# Fitting a helical minibinder to the immunity protein Imm1

The site on the bacterial immunity protein Imm1 posed a problem of mixed chemistry. Its strands presented aromatic and aliphatic side chains among acidic ones, with polar loops alongside. A binder had to cover the greasy surface without stranding charges or hydrogen-bonding groups away from water.

Target sequence: MDRYQEIWVEGPNDQSLCALINGEVGWLMYLRHKGDTGFSSRNPDYVGAADAEIDYMLNNGQQDWYPASWALPLTLVNQALDYFRSTGTVPPFITWHDDSGD

Starting binder: DDEEKAKIIRKLRIIMRILYLSLDMAYEQIERESDDIDEEKKEKLLDVIEAIMGELREFIPDLENNIEAAKKLIEIAKAFLKSLN

Computed backbone of the complex, before any changes:
Amino acid sequence: MDRYQEIWVEGPNDQSLCALINGEVGWLMYLRHKGDTGFSSRNPDYVGAADAEIDYMLNNGQQDWYPASWALPLTLVNQALDYFRSTGTVPPFITWHDDSGD
Amino acid sequence: DDEEKAKIIRKLRIIMRILYLSLDMAYEQIERESDDIDEEKKEKLLDVIEAIMGELREFIPDLENNIEAAKKLIEIAKAFLKSLN
Repeated sequence: MDRYQEIWVEGPNDQSLCALINGEVGWLMYLRHKGDTGFSSRNPDYVGAADAEIDYMLNNGQQDWYPASWALPLTLVNQALDYFRSTGTVPPFITWHDDSGD
Repeated sequence: DDEEKAKIIRKLRIIMRILYLSLDMAYEQIERESDDIDEEKKEKLLDVIEAIMGELREFIPDLENNIEAAKKLIEIAKAFLKSLN
């Protein structure tokens, strides 16, 4: 199993869920439709440095950094992926931030 | 004002990464749409997406030297994504 993964799951009405995984943590992005700026995950239980970042590697070789406070335990990331695969709807147990407001 | 500049750079970098992922998925969805009547328009649309993604990829690692250009690119990318709705 590779340390870095980029996983996309598509829903029946152009919704998408992306997971970027680095080992035992991951970050989620939910898109409602084509062209959506989307929603990104937050970890309300995060207890680390406010400016800490975690890196992820995209399939095209691009390296990205996101705040560590956005990263979730891998088990929760997998639960969100499984939920979206089975329902096609946004996983309700994830804390989401609306990125379109920015 | 180095601390304020660093916060702006971090925010801009994150926004650009999110826009890149959104554009990448939009590319995939449009590419899979089979409509021979609109093939020329589809190709032009995909070319524009690729161009914006290429600019984002180029600015993300060198953002501190390109802050004003990056802000402009962010607005272009957001406007383009909105046009796909």

The starting minibinder had 85 residues and met the site mainly through its first helix. Each trial altered the best design so far, called the incumbent, and was compared with it. All structures and binding outcomes here were computed predictions, and none was measured.

## Trial 1: Positions 10, 21 and 32

The changes were R to K at position 10, L to Q at 21 and R to M at 32. Predicted binding was greatly reduced, and no reliable complex emerged. Binder L21 had rested on target W8, W27, M29 and L58, a greasy patch probably ill suited to an amide. Binder R10 and R32 had formed salt bridges with target E53 and E10, respectively, so several losses were possible.

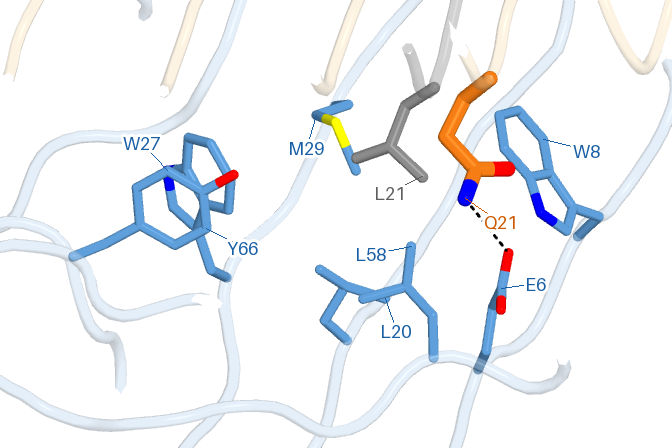
L to Q at binder position 21 near target W8, W27, M29 and L58, with the old side chain gray, the new one orange and target residues blue. The close-ups each come from a single predicted structure, whose polar contacts are dashed; the text goes by what most predictions agree on, which may be fewer bonds.

## Trial 2: Positions 11, 29 and 30

With K to R at position 11, Q to L at 29 and I to Y at 30, computed binding went down sharply. The variant's placement was uncertain. Binder Q29 had hydrogen-bonded to target S16 and the D14 backbone, which a leucine side chain cannot do. Binder I30 had leaned on target K34, while binder K11 had lacked a steady partner.

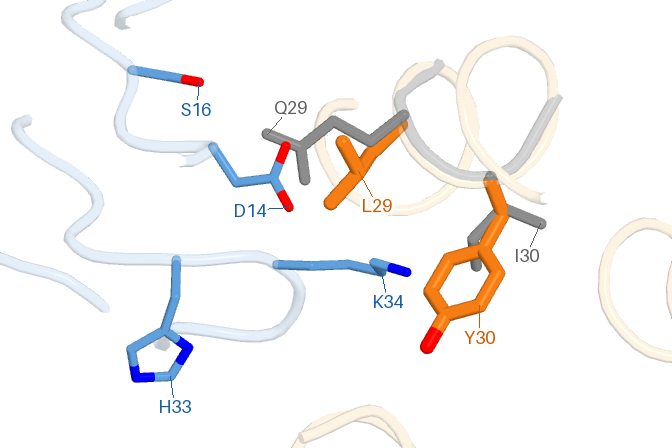
Q to L at 29 and I to Y at 30, overlaid on the incumbent's pose near target D14, S16 and K34.

## Trial 3: Positions 17 and 60

R to Q at position 17 and I to P at 60 left predicted binding much reduced, without a dependable pose. Binder R17 had lain along target D64, W65 and Y66, pairing with the aspartate. Glutamine gave up that charge, but proline could also have disrupted the binder's second helix, where I60 had only grazed target Q62.

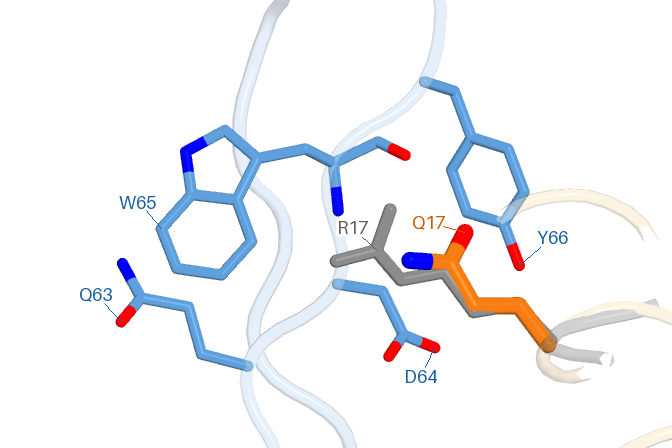
R to Q at 17, overlaid on the incumbent's pose near target D64, W65 and Y66.

## Trial 4: Positions 17, 78 and 84

This trial combined R to Y at position 17, K to L at 78 and L to G at 84. Computed binding fell steeply, and the complex could not be modelled with confidence. Tyrosine could not reproduce the salt bridge to target D64. In the binder's third helix, K78 had hydrogen-bonded to the target D102 backbone and L84 had covered target G35, roles their replacements were poorly equipped for.

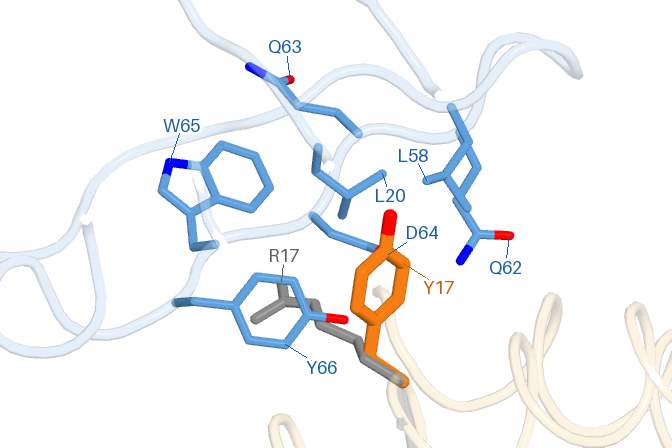
R to Y at 17, overlaid on the incumbent's pose near target D64, W65 and Y66.

## Trial 5: Positions 15 and 25

After I to M at position 15 and M to K at 25, predicted binding was greatly improved. Binder K25 kept methionine's packing against target W8, E10, S16 and L31 and added a salt bridge to that glutamate. Lysine plausibly suited this spot because it offers a hydrocarbon stem with a charged tip. Binder M15 only brushed target T37 and D99, though its contribution was not tested separately. Both changes entered the new incumbent.

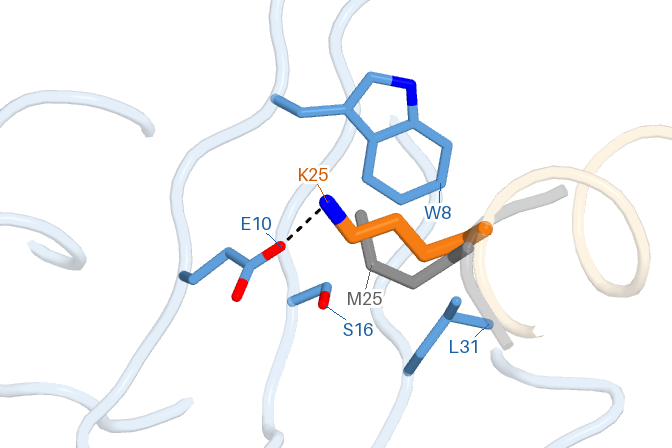
M to K at 25 among target W8, E10, S16 and L31.

## Trial 6: Positions 21 and 22

L to Q at position 21, paired with S to R at 22, sent computed binding far down. Binder Q21 still touched target W8 and M29 but lost W27 and L58. Binder R22 reached target M29 and L31 while dropping serine's hydrogen bond to the D36 backbone. Binder I18 also left target W70 and D99, suggesting that the helix sat less snugly.

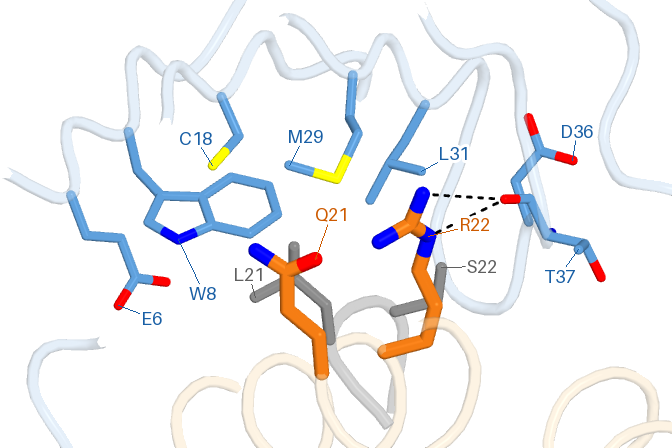
L to Q at 21 and S to R at 22 near target W8, M29, L31, D36 and T37.

## Trial 7: Positions 28 and 78

The changes E to Y at position 28 and K to L at 78 greatly reduced predicted binding. No trustworthy pose remained. Binder E28 had sat near the like charge of target E10, so removing it might have been expected to help. Tyrosine's bulk or the loss of binder K78's hydrogen bond to target D102 may have outweighed any relief.

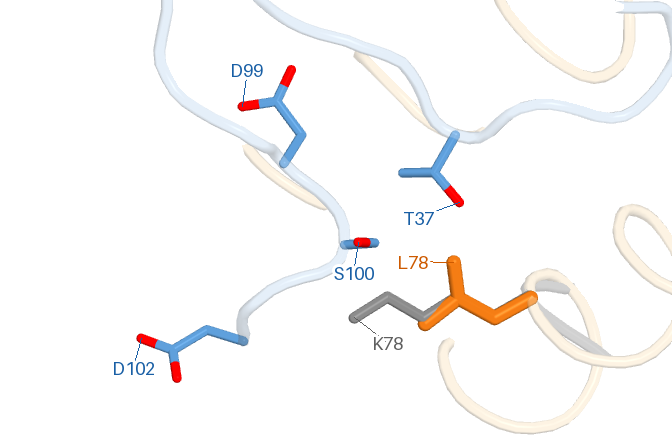
K to L at 78, overlaid on the incumbent's pose near target T37, D99 and D102.

## Trial 8: Positions 15, 22 and 33

With M to F at position 15, S to A at 22 and E to K at 33, predicted binding was essentially unchanged. Binder F15 gained packing on target D99, while binder A22 lost serine's hydrogen bonds to the target loop. The charge reversal at 33 traded a salt bridge with target K34 for one with target D14, leaving a like charge nearby either way. The incumbent stayed.

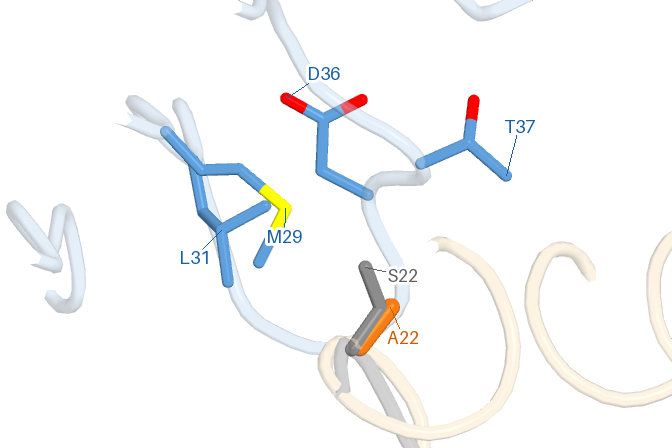
S to A at 22 beside target M29, L31, D36 and T37.

## Trial 9: Positions 20, 25 and 57

Y to S at position 20, K to N at 25 and R to N at 57 brought a large drop in computed binding. The binder shifted on the target. Binder S20 lost tyrosine's hold on target L58 and N60, and binder N25 retained only target W8. Both replacements were probably too short, and a hydrogen bond from binder N57 to target Q62 did not compensate.

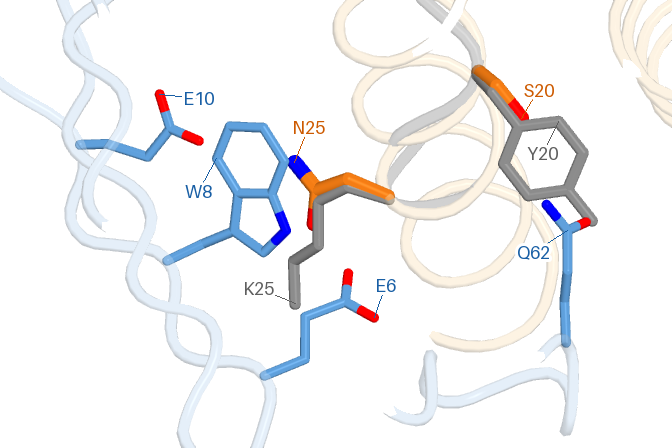
K to N at 25 and Y to S at 20 near target W8, E10 and Q62, with the old binder laid onto the new pose.

## Trial 10: Positions 17, 81 and 84

The variant carried R to D at position 17, L to R at 81 and L to I at 84. Predicted binding was severely reduced, with the pose left in doubt. An aspartate at binder position 17 would probably repel target D64, arginine's former partner. Both binder leucines had rested on target G35, so that contact may have suffered too.

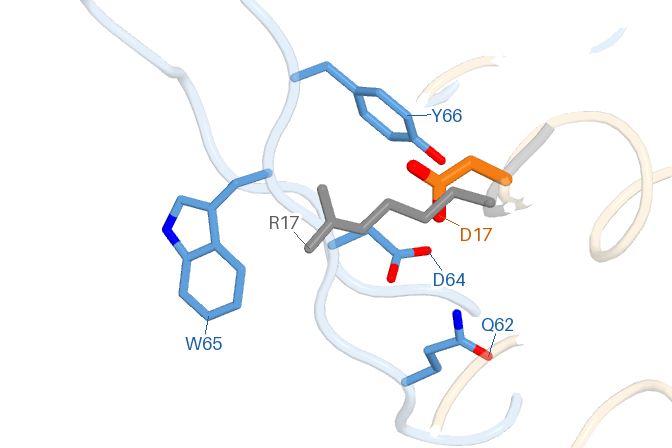
R to D at 17 near target Q62, D64, W65 and Y66.

## Trial 11: Positions 17, 18 and 29

With R to S at position 17, I to F at 18 and Q to Y at 29, computed binding went up. Binder F18 kept isoleucine's contacts with target W27, W70 and D99 and spread onto M29 and the stretch from T37 to S40. Binder S17 lost the salt bridge to target D64, but the backbone at 17 and 18 now hydrogen-bonded to target Y66, perhaps because serine allowed a closer approach.

Binder R13 picked up target E53 and the W65 backbone. Binder Y29 added hydrogen bonds to target S16 and the backbone of D14 and Q15. No single change could be credited, and all were carried forward as the new incumbent.

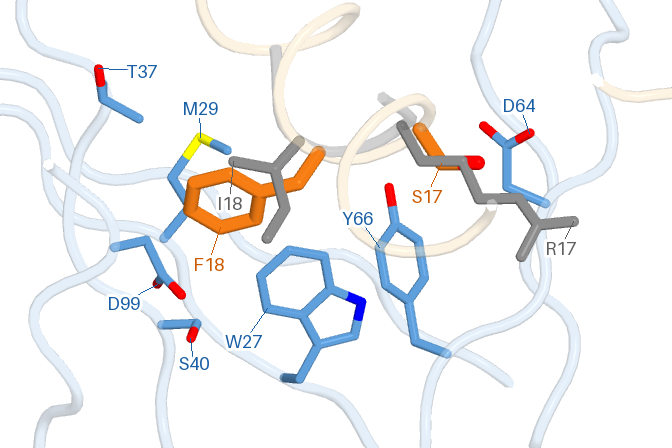
I to F at 18 and R to S at 17 among target W27, M29, T37, D64 and Y66.

## Trial 12: Positions 18, 25 and 78

F to G at position 18, K to Y at 25 and K to V at 78 greatly reduced predicted binding. No convincing complex formed. Glycine removed the binder's ring from target W27 and W70 and probably weakened the helix, while tyrosine at 25 could not form a salt bridge with target E10. By then binder K78 had only a glancing contact with the target.

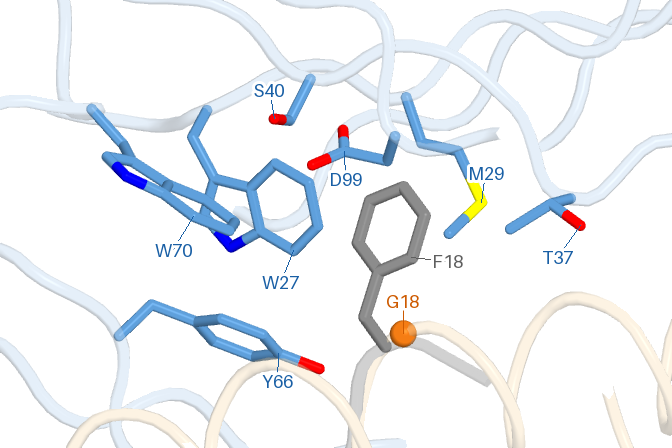
F to G at 18, overlaid on the incumbent's pose near target W27, M29, Y66 and W70.

## Trial 13: Positions 18, 29 and 85

Under F to I at position 18, Y to Q at 29 and N to Q at 85, computed binding held about level. Binder I18 touched only target W27 and W70, binder Q29 made fewer hydrogen bonds, and binder Q85 gained one to the target G35 backbone. The contacts did not explain the tie well, but it suggested that neither aromatic ring was indispensable. The incumbent was retained.

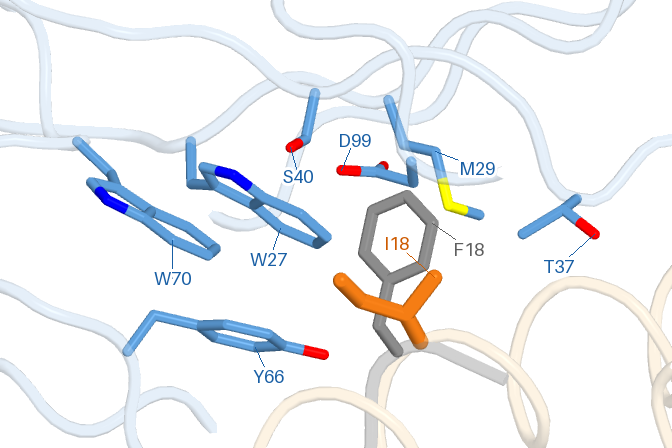
F to I at 18 near target W27, M29, Y66 and W70.

## Trial 14: Positions 26, 32 and 84

The changes were A to W at position 26, R to N at 32 and L to F at 84. Predicted binding was about the same. Binder W26 spread over target L31 and H33 through G35, where alanine had hardly reached, and binder F84 added target K34. However, binder N32 lost the salt bridge to target E10, and packing loosened at binder L21 and K25. Gains and losses may have cancelled, and nothing was kept.

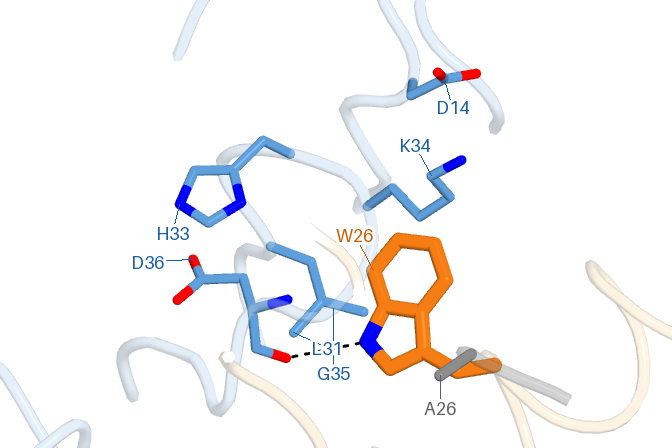
A to W at 26 beside target L31, H33, K34, G35 and D36.

## Trial 15: Positions 19, 33 and 84

Computed binding went down heavily with L to D at position 19, E to M at 33 and L to A at 84. The placement became unreliable. Binder L19 had scarcely met target T37, so it may have mattered more to the binder's own fold. The other changes removed the charge facing target K34 and shortened the side chain over target G35.

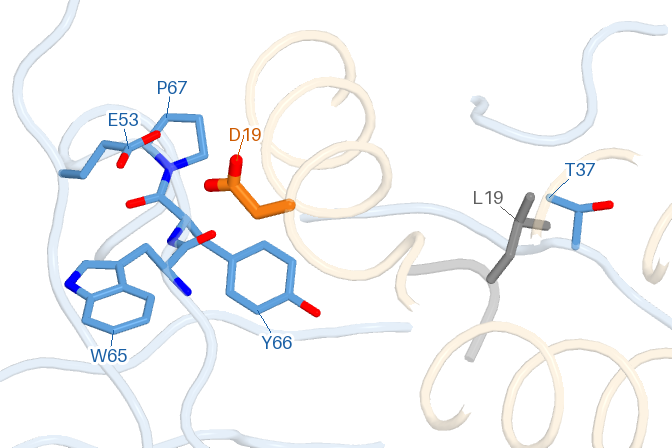
L to D at 19, overlaid on the incumbent's pose, with target T37, E53 and Y66.

## Trial 16: Positions 10, 33 and 84

R to M at position 10, E to S at 33 and L to I at 84 left predicted binding far lower, with no firm pose. Binder R10 and E33 had paired with target E53 and K34 at opposite ends of the first helix, and neutral replacements could keep neither salt bridge. Isoleucine's branching may also have fitted poorly over target G35.

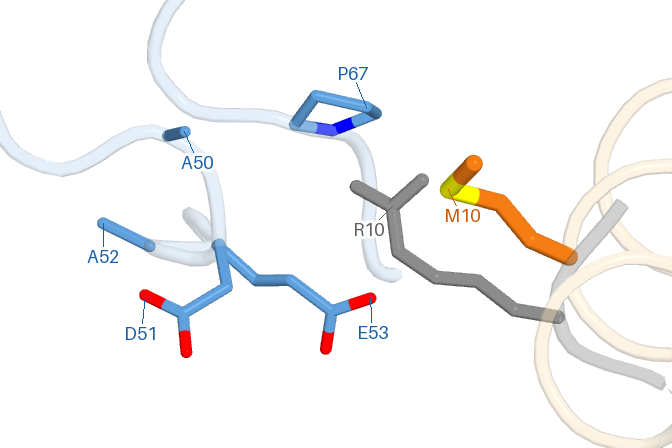
R to M at 10 near target D51, E53 and P67.

## Trial 17: Positions 13, 14 and 22

This trial made R to M at position 13, I to V at 14 and S to M at 22. Predicted binding was sharply reduced, and the binder's position was unresolved. Methionine could not replace binder R13's polar bonds to target E53 and W65, and valine offered less surface to target Y66, P67 and W70. At 22, methionine may have crowded target T37, serine's hydrogen-bond partner.

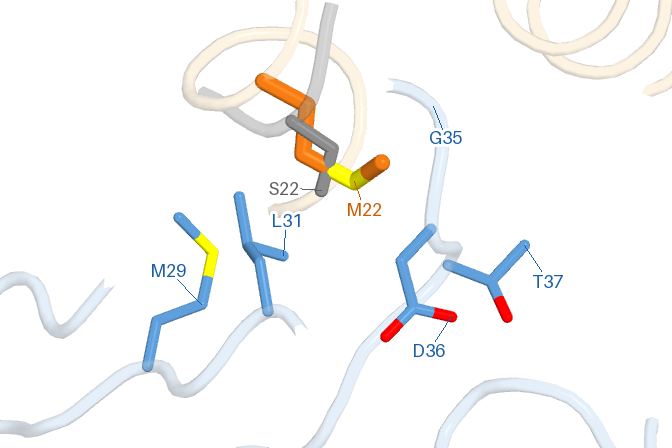
S to M at 22 near target M29, L31, D36 and T37.

## Trial 18: Positions 14 and 22

I to Y at position 14 and S to A at 22 left computed binding effectively unchanged. Binder Y14 kept isoleucine's partners, added target W65 and hydrogen-bonded to target E53. Possibly offsetting this, binder R13, S17 and position 22 lost hydrogen bonds to target W65, Y66 and T37, respectively. The incumbent stood.

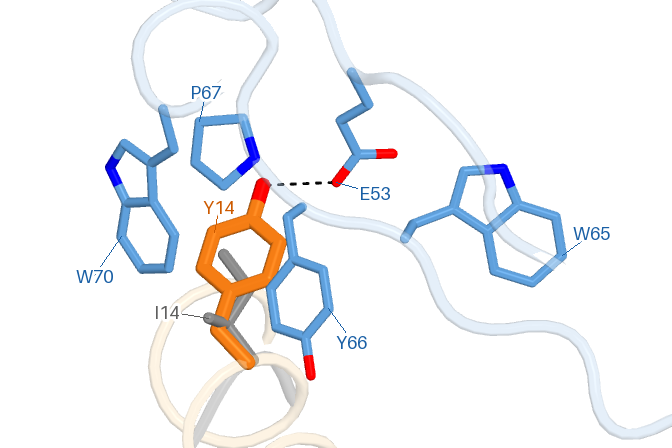
I to Y at 14 among target E53, W65, Y66, P67 and W70.

## Trial 19: Positions 10, 17 and 18

With R to L at position 10, S to M at 17 and F to N at 18, computed binding dropped a long way. No credible pose was found. Leucine removed the charge facing target E53, and asparagine put a small polar group where phenylalanine had met target W27 and W70. Methionine may also have hindered the close approach to target Y66.

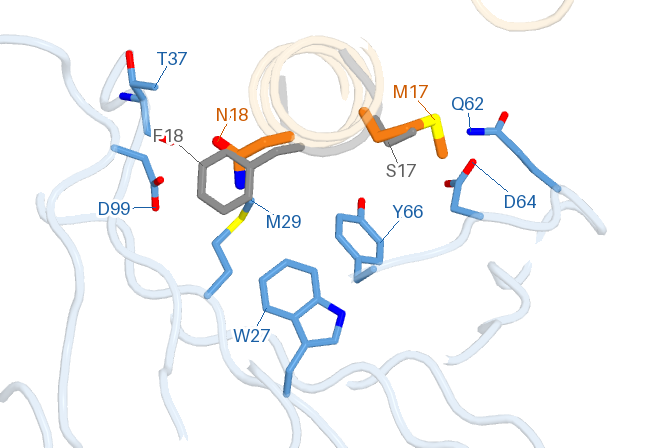
F to N at 18 and S to M at 17, overlaid on the incumbent's pose near target W27, D64 and Y66.

## What the predictions favored at this site

The best design came from trial 11 and carried M15, S17, F18, K25 and Y29. Its predicted binding was greatly improved over the start, and its interface was modelled with confidence.

Final binder: DDEEKAKIIRKLRIMMSFLYLSLDKAYEYIERESDDIDEEKKEKLLDVIEAIMGELREFIPDLENNIEAAKKLIEIAKAFLKSLN

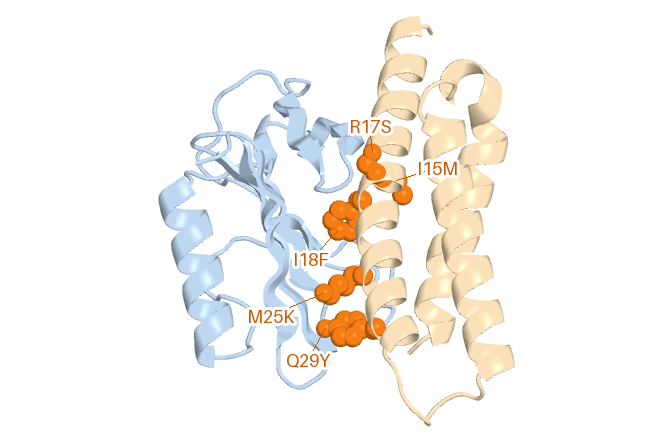
The final complex, with the target pale blue, the binder pale orange and side chains that differ from the start as orange spheres.

The predictions favored a hydrophobic center on the binder's first helix: isoleucine or tyrosine at 14, phenylalanine or isoleucine at 18 and leucine at 21, together covering target W27, M29, L58, Y66 and W70. Small side chains suited position 22 and, in the best design, 17.

Around that center, they favored arginine at binder positions 10 and 13 facing target E53, and lysine at 25 lying across target W8 to reach E10. Tyrosine at 20, and tyrosine or glutamine at 29, combined packing with hydrogen bonding. Leucines at 81 and 84 covered target G35, with phenylalanine tolerated at 84.

Because changes came in groups, the warnings remained inferences. The predictions argued against polar side chains at binder positions 18 and 21, glycine at 18, long side chains at 22, an acid at 17, shortening 20 or 25, and replacing R10 or K78. Extra contacts at the rim did not by themselves ensure better predicted binding.